# Tuning a nanobody against a Pseudomonas DUF1652 protein

The target is a DUF1652 domain-containing protein from Pseudomonas, or possibly one domain of it: MAKMPLKVAVLHIRQYFQPLVVNITPLTSRTMDVTLLDPKTGESVTLQAIPCRRMISPAELFQLINLIESQAEARMPSVFSSHFVNKLHQL

The binder is a nanobody (VHH), which starts as: QVQLVESGGGLVQPGGSLRLSCAASGFTFSQYPTNWYRQVPGQGLEWVTSILSATEIEYADSVKGRFTVSRDNPKSTVSLQMNSLKPEDTGVYYCMAFVNQPGLQFHWGQGTQVTVSS

Predicted complex (target, then binder):
Amino acid sequence: MAKMPLKVAVLHIRQYFQPLVVNITPLTSRTMDVTLLDPKTGESVTLQAIPCRRMISPAELFQLINLIESQAEARMPSVFSSHFVNKLHQL
Amino acid sequence: QVQLVESGGGLVQPGGSLRLSCAASGFTFSQYPTNWYRQVPGQGLEWVTSILSATEIEYADSVKGRFTVSRDNPKSTVSLQMNSLKPEDTGVYYCMAFVNQPGLQFHWGQGTQVTVSS
Repeated sequence: MAKMPLKVAVLHIRQYFQPLVVNITPLTSRTMDVTLLDPKTGESVTLQAIPCRRMISPAELFQLINLIESQAEARMPSVFSSHFVNKLHQL
Repeated sequence: QVQLVESGGGLVQPGGSLRLSCAASGFTFSQYPTNWYRQVPGQGLEWVTSILSATEIEYADSVKGRFTVSRDNPKSTVSLQMNSLKPEDTGVYYCMAFVNQPGLQFHWGQGTQVTVSS
């Protein structure tokens, strides 16, 4: 299985969630905190203890993105629906 | 439809150089990182380098200082300059993109062979 370092996975995660600003803080070799910030309003959410690995497969990256999106949407539902629709249509 | 096509592989002696290219189409290329992997005989796929922009580049430790990745957004291409090549660099080099257009999917090129041998 093709794997990438966590830092490369972070690059993909940050791009996926644009225009939200994503900050990732590794806590242990297997967990990290993920903060998503809406730059228009200043609202943010920090998802704690998200599972991660030093080397991430494509399938694991897909699972991480789905997990982060699901948890963040539950905490900030209006920000997610508004931001993603606007970003996609501005191109 | 998303397509990635690698080119530029070949046979080269140790210490030599090659320049690989990845031509992308079918998505908003500038918005997504491009990744280089290599299939090394007997070892599976190994991550080599990833690039989103001139300031967002990562390299595997095994290639730092020898390989340089760059991208040309108007031409929708990524180039991999490989210098000081070693026999351990032998393999099939693939580019890959993780694209949400439509739906989140991985896309791989067909690969280009690099052989470093006396």

Residues are numbered sequentially along each chain, not by an antibody scheme. All structures and binding outcomes here are computed, and none comes from an assay.

The site is mostly helical. The target's N-terminal tail, Ala2 to Pro5, lies against the nanobody's framework. A helix carrying Lys7, Val8, Leu11, His12, Gln15 and Tyr16 runs past the binder's CDR loops, and a second helix offers Pro58, Leu61, Phe62 and Ile65 to CDR3.

Each mutant changes one binder residue in the current lead, initially the starting design. A mutation carries forward only if it improves the prediction.

1. Does S50D reduce binding to the target? Ser50, in the binder's CDR2, rests against the target's Val8. Prediction: yes, it reduces it sharply. The mutant has no reliable docked structure. Aspartate probably pays heavily for burying its charge beside a hydrophobic side chain.

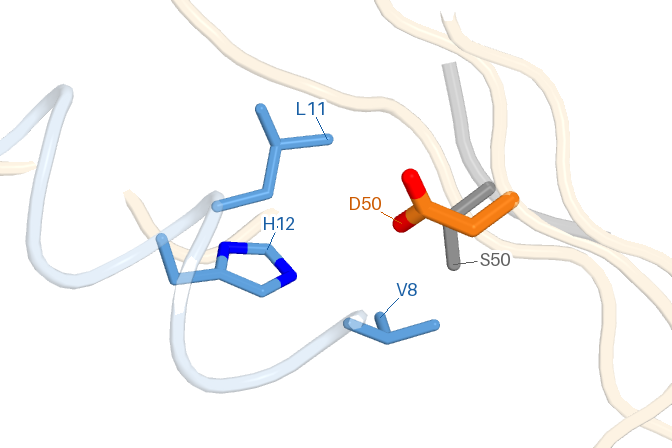
S50D near Val8, Leu11 and His12, with the old side chain in gray, the new one in orange and target residues in blue. The close-ups each come from a single predicted structure, whose polar contacts are dashed; a bond that most other predictions lack is treated as absent in the text.

2. Is binding impaired by F98V? Phe98, in CDR3, touches the target's His12, Leu61, Phe62 and Ile65. Prediction: no, it's preserved. Valine keeps only His12, and the binder's Leu52 loses target Leu11 while its Pro102 picks up target Gln90. A smaller nonpolar residue seems acceptable here, despite the lost packing.

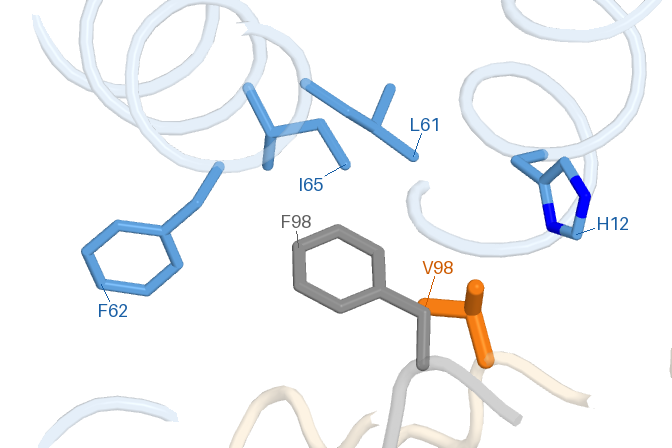
F98V with the target's His12, Leu61, Phe62 and Ile65.

3. Is the F106T mutant a stronger binder than the current lead? Phe106, in CDR3, leans on the target's Pro58. Prediction: yes, stronger, and it becomes the lead. Threonine only grazes Pro58 and Phe62, but the binder's Phe98 now reaches target Met4 and Pro58, and its Leu52 reaches Gln15. Binder Asn100 and Leu104 slip away from Tyr16 and Ile65, respectively. Removing the bulky ring may let the rest of the interface settle better.

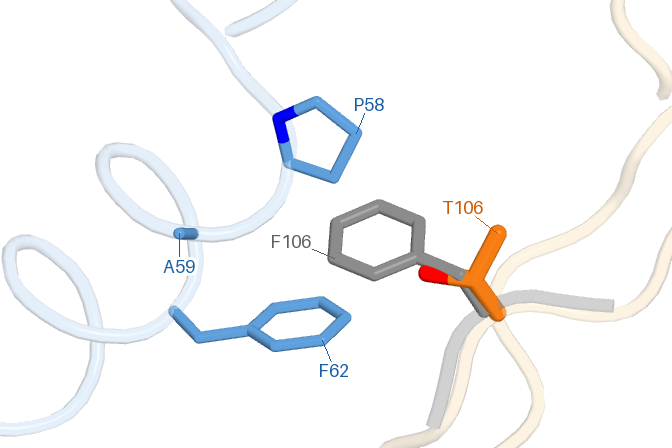
F106T with the target's Pro58, Ala59 and Phe62.

4. Does E58Q reduce binding? Glu58, in CDR2, lies against the target's Lys7 and Val8 and forms a salt bridge with that lysine. Prediction: no, binding holds. Glutamine keeps the packing and hydrogen-bonds to Lys7 instead, which suggests that the negative charge is dispensable.

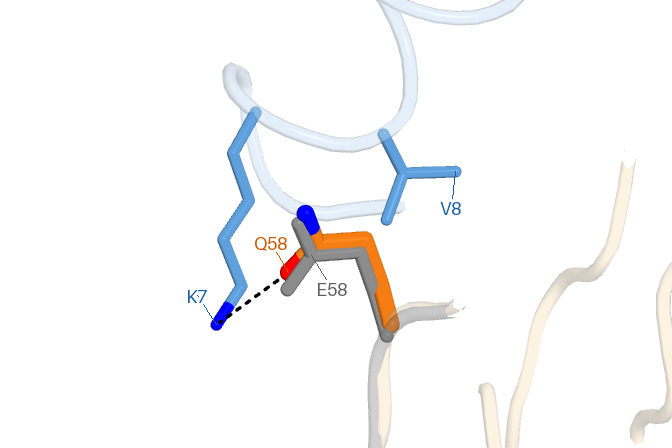
E58Q with the target's Lys7 and Val8.

5. Is binding impaired by E58G? The lead still has Glu58, paired with the target's Lys7 and touching Val8. Prediction: yes, impaired. Glycine makes no lasting contact, and target Gln15 trades the binder's Leu52 for its Tyr32. Since glutamine is tolerated, the likely need is a side chain long enough to reach Lys7 and cover Val8.

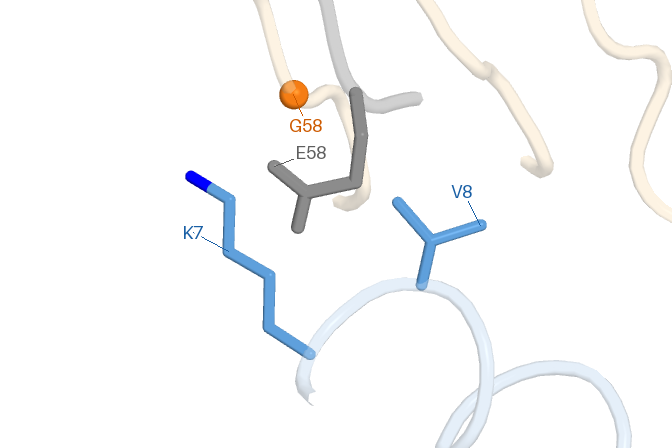
E58G with the target's Lys7 and Val8.

6. Is the N35Y mutant a stronger binder than the current lead? Asn35, in CDR1, hydrogen-bonds to the target's His12. Prediction: no, much weaker. Modelling yields no trustworthy complex. Tyrosine is probably too large for this spot, and it would also disrupt the asparagine's hydrogen bond.

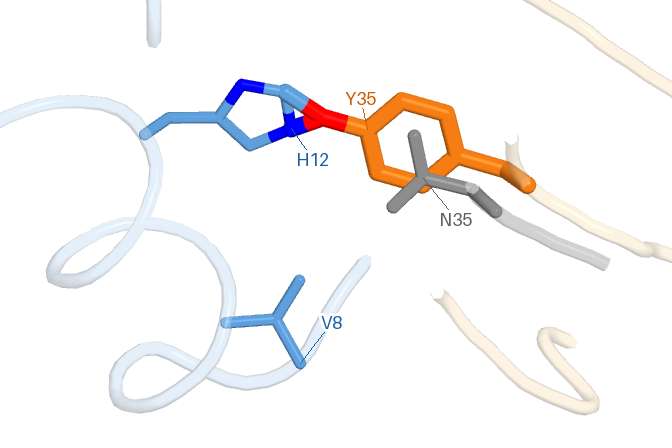
N35Y with the target's Val8 and His12.

7. Does L104V reduce binding? Leu104, in CDR3, nestles against the target's Tyr16 and Phe62. Prediction: yes, it reduces it. Valine holds on to Phe62 but loses Tyr16. Both side chains are hydrophobic, so reach is the likely issue: valine is a carbon shorter and branches closer to the backbone.

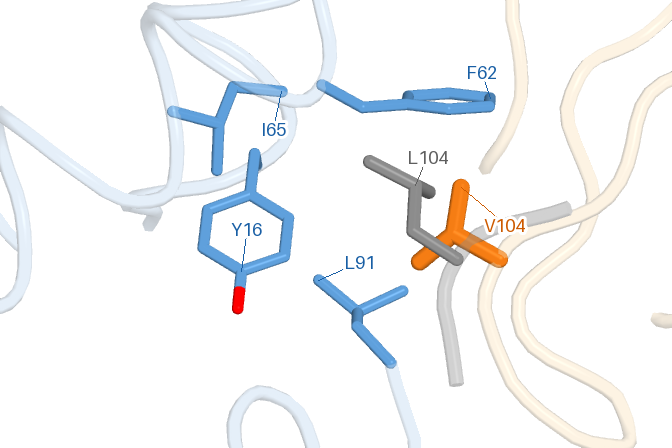
L104V with the target's Tyr16, Phe62, Ile65 and Leu91.

8. Is binding impaired by F98K? In the current lead, Phe98 sits among the target's Met4, His12, Pro58, Leu61 and Phe62. Prediction: yes, severely. No convincing binding mode emerges. Valine was tolerated in the starting design, so the trouble is probably a charge in a largely nonpolar pocket, more than the missing ring.

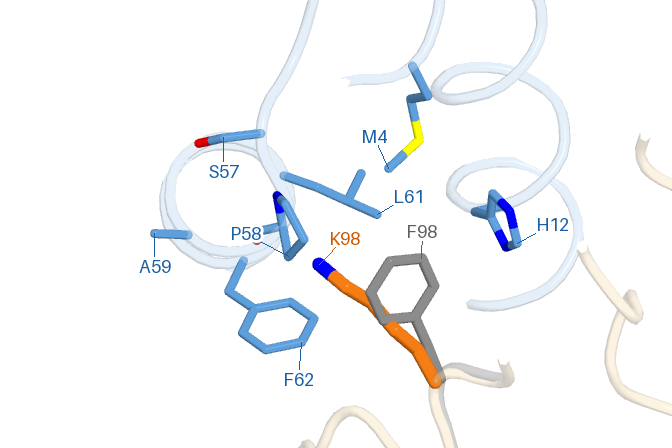
F98K laid onto the earlier design's pose, near the target's Met4, His12, Pro58, Leu61 and Phe62.

9. Is the N100W mutant a stronger binder than the current lead? Asn100, in CDR3, only brushes the target's Tyr16 and Asn86. Prediction: yes, stronger, so it takes over as lead, with F106T retained. Tryptophan lies against Gln15 and Tyr16. Its broad ring plausibly covers surface that the small amide leaves open.

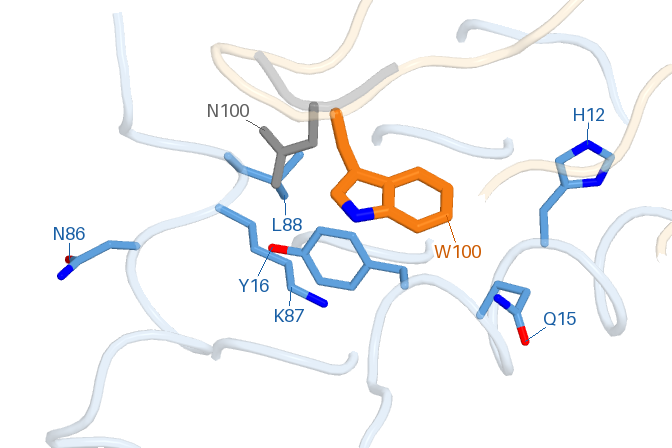
N100W with the target's Gln15, Tyr16 and Asn86.

10. Does Q101E reduce binding? Gln101, in CDR3, has glancing contact with the target's Lys87 and Gln90. Prediction: no, binding holds. Glutamate might be expected to pair with Lys87, but it finds no persistent partner. The position probably remains exposed to water, where either residue is comfortable.

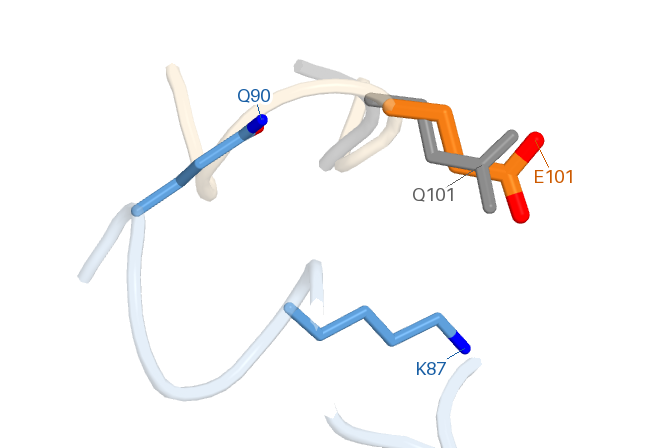
Q101E with the target's Lys87 and Gln90.

11. Is binding impaired by Q31M? Gln31, in CDR1, hydrogen-bonds through its backbone to the target's Gln15. Prediction: no, it's preserved. Methionine makes the same bond. Because the main chain does the work, the side chain seems to matter little.

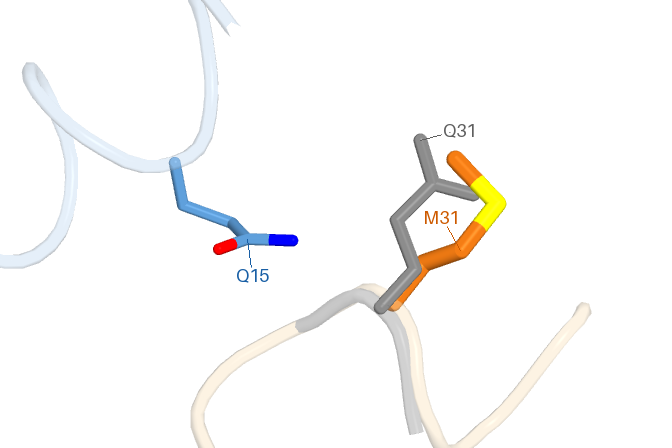
Q31M with the target's Gln15.

12. Is the P102R mutant a stronger binder than the current lead? Pro102, in CDR3, touches the target's C-terminal Leu91. Prediction: no, equivalent. Arginine touches Leu91 too, perhaps using its hydrocarbon stem while its charge stays in water. The loop apparently does not depend on proline's rigidity.

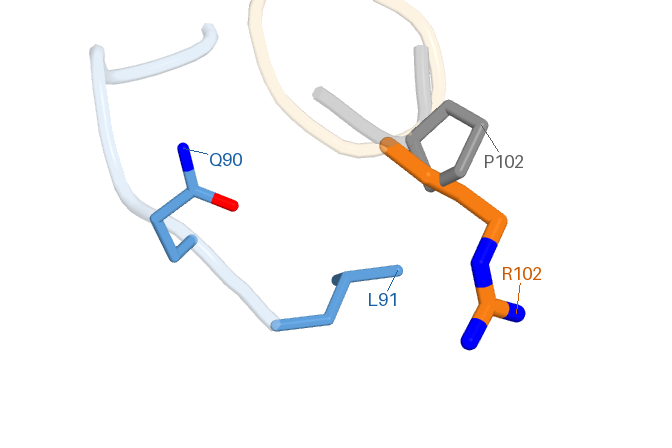
P102R with the target's Gln90 and Leu91.

13. Does E56R reduce binding? Glu56, in CDR2, rests on the target's Leu11 and forms a salt bridge with Arg14. Prediction: no, binding holds. Arginine keeps Leu11, although the salt bridge goes and the binder's Ser50 leaves target Val8. Tolerance of a charge reversal suggests that this ion pair contributes little.

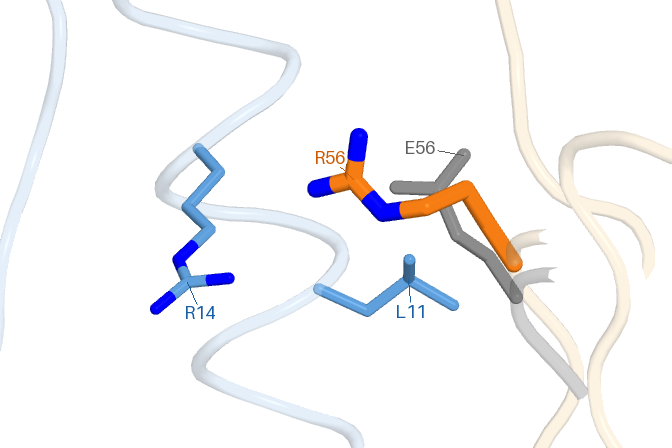
E56R with the target's Leu11 and Arg14.

14. Is binding impaired by Q105V? Gln105, in CDR3, just skims the target's Phe62. Prediction: yes, impaired. Valine has no stable contact, yet the binder's Trp100 gains target Ile65 and Leu88, and its Tyr59 makes a backbone hydrogen bond to target Lys7. These contacts don't explain the decline; a change in loop shape is one possibility.

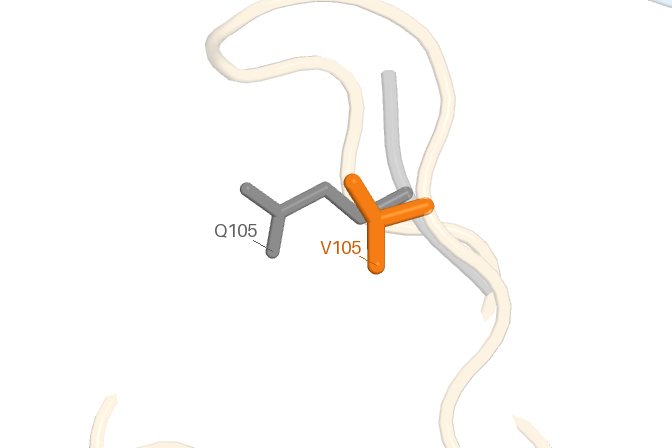
Q105V, with no target residue close enough to be drawn.

15. Is the F98R mutant a stronger binder than the current lead? Phe98 still occupies the pocket formed by the target's Met4, His12, Pro58, Leu61 and Phe62. Prediction: no, far weaker. As with lysine, the nanobody cannot be placed with any certainty. This strengthens the inference that the pocket accepts nonpolar residues of different sizes but rejects long, positively charged ones.

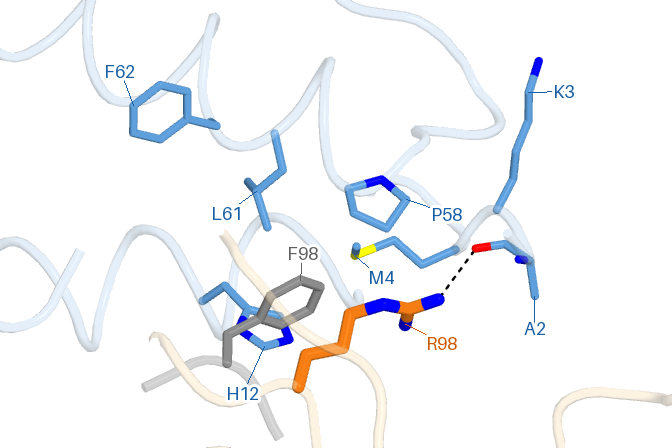
F98R with the target's Met4, His12, Pro58, Leu61 and Phe62.

16. Does W100A reduce binding? The lead's Trp100 covers the target's Gln15 and Tyr16. Prediction: yes, it reduces it. Alanine loses both and makes only faint contact with target Lys87 and Gln90. A methyl group is nonpolar, but apparently too small to stand in for the ring.

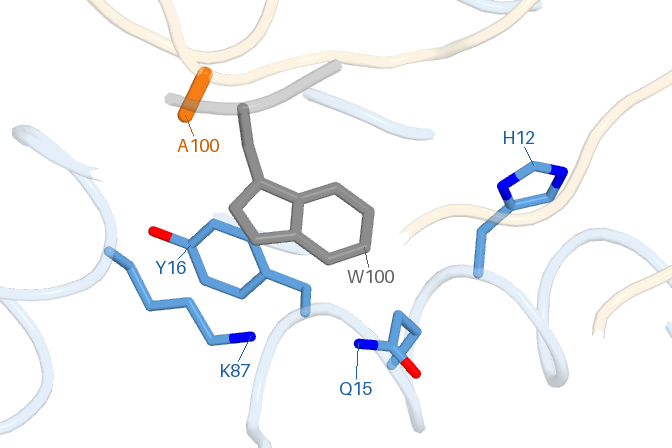
W100A with the target's His12, Gln15, Tyr16 and Lys87.

17. Is binding impaired by W100Q? This mutation puts a flexible amide where the tryptophan meets the target's Gln15 and Tyr16. Prediction: yes, impaired. Glutamine turns to target Lys87, lying against it and hydrogen-bonding to its backbone. The new bond seems not to repay the packing it gives up.

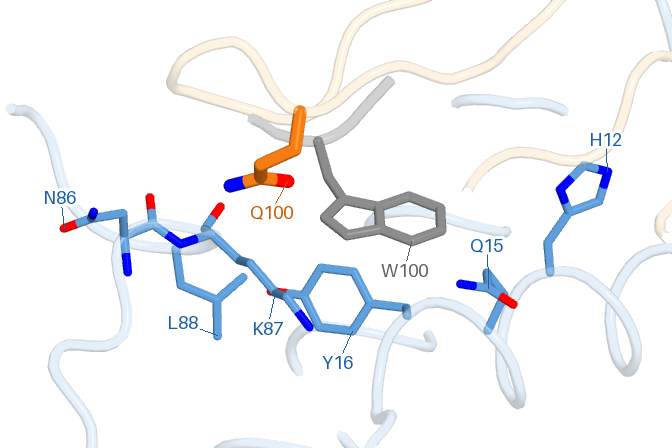
W100Q with the target's Gln15, Tyr16, Asn86 and Lys87.

18. Is the W100S mutant a stronger binder than the current lead? Here a small hydroxyl side chain replaces the ring that touches the target's Gln15 and Tyr16. Prediction: no, weaker. Serine makes no consistent contact. Asparagine, alanine, glutamine and serine all trail tryptophan, which points to a need for a large, flat surface.

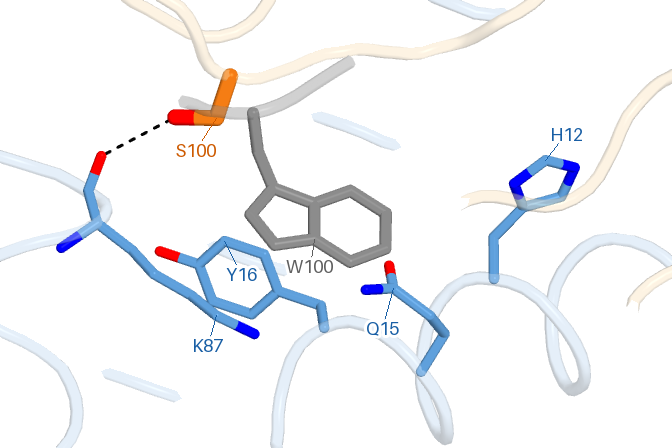
W100S with the target's His12, Gln15, Tyr16 and Lys87.

19. Does L52F reduce binding? Leu52, in CDR2, sits against the target's Leu11 and Gln15. Prediction: no, it increases it, and the mutation is kept. Phenylalanine spans Val8, Leu11 and His12, leaving Gln15. The binder's Pro33 and Ser50 give up Leu11 and Val8, respectively, while its Trp47 gains target Met4. One ring probably covers this helix face better than several smaller side chains do.

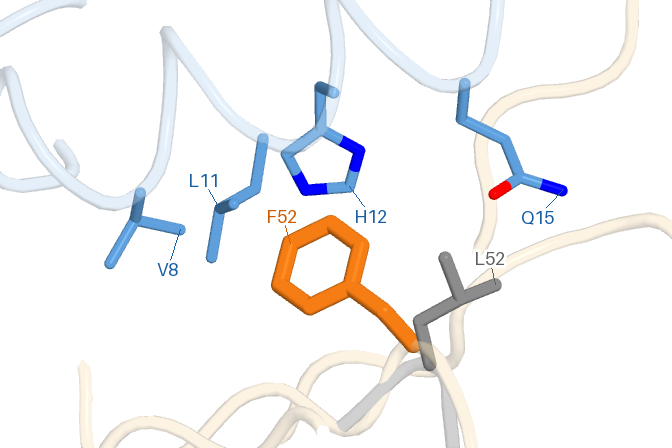
L52F with the target's Val8, Leu11, His12 and Gln15.

The best design overall combines L52F, N100W and F106T. It has a confidently modelled interface and is predicted to bind far better than the starting nanobody.

Its sequence is: QVQLVESGGGLVQPGGSLRLSCAASGFTFSQYPTNWYRQVPGQGLEWVTSIFSATEIEYADSVKGRFTVSRDNPKSTVSLQMNSLKPEDTGVYYCMAFVWQPGLQTHWGQGTQVTVSS

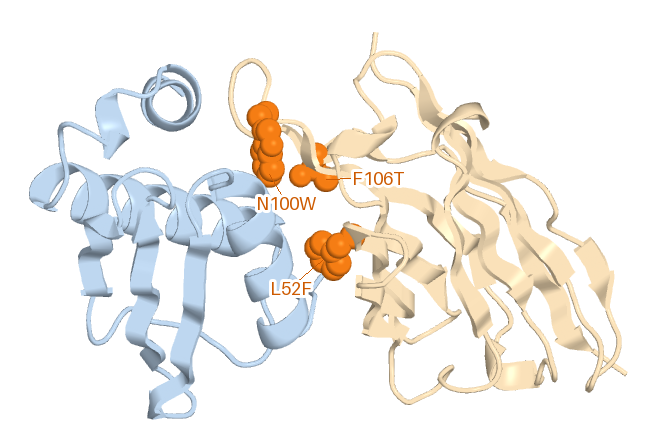
The final complex, with the target in pale blue, the binder in pale orange and the side chains that differ from the start as orange spheres.

So what does this target want from a binder? The predictions favor broad nonpolar coverage of its helices. That means phenylalanine at binder position 52, over target Val8, Leu11 and His12, and tryptophan at 100, against target Tyr16. Position 98 needs a nonpolar side chain facing the pocket around target Leu61 and Phe62. Leucine does better than valine at 104, and in the final model it touches target Phe62, Ile65 and Leu88. Bigger is not always better, since threonine beats phenylalanine at 106.

Among polar residues, the predictions favor the binder's Asn35 opposite target His12, and glutamate or glutamine at 58 opposite target Lys7. Binder positions 31, 56, 101 and 102 each tolerate the substitution tried. The framework's Tyr37, Leu45, Trp47 and Trp108 hold the target's tail in both the starting and final models, though their importance is untested.

The largest predicted penalties come from aspartate at binder position 50, lysine or arginine at 98, and tyrosine at 35, so avoid burying charge or crowding the bond to target His12. Glycine at 58, smaller residues at 100 and valine at 104 or 105 are also predicted to weaken binding.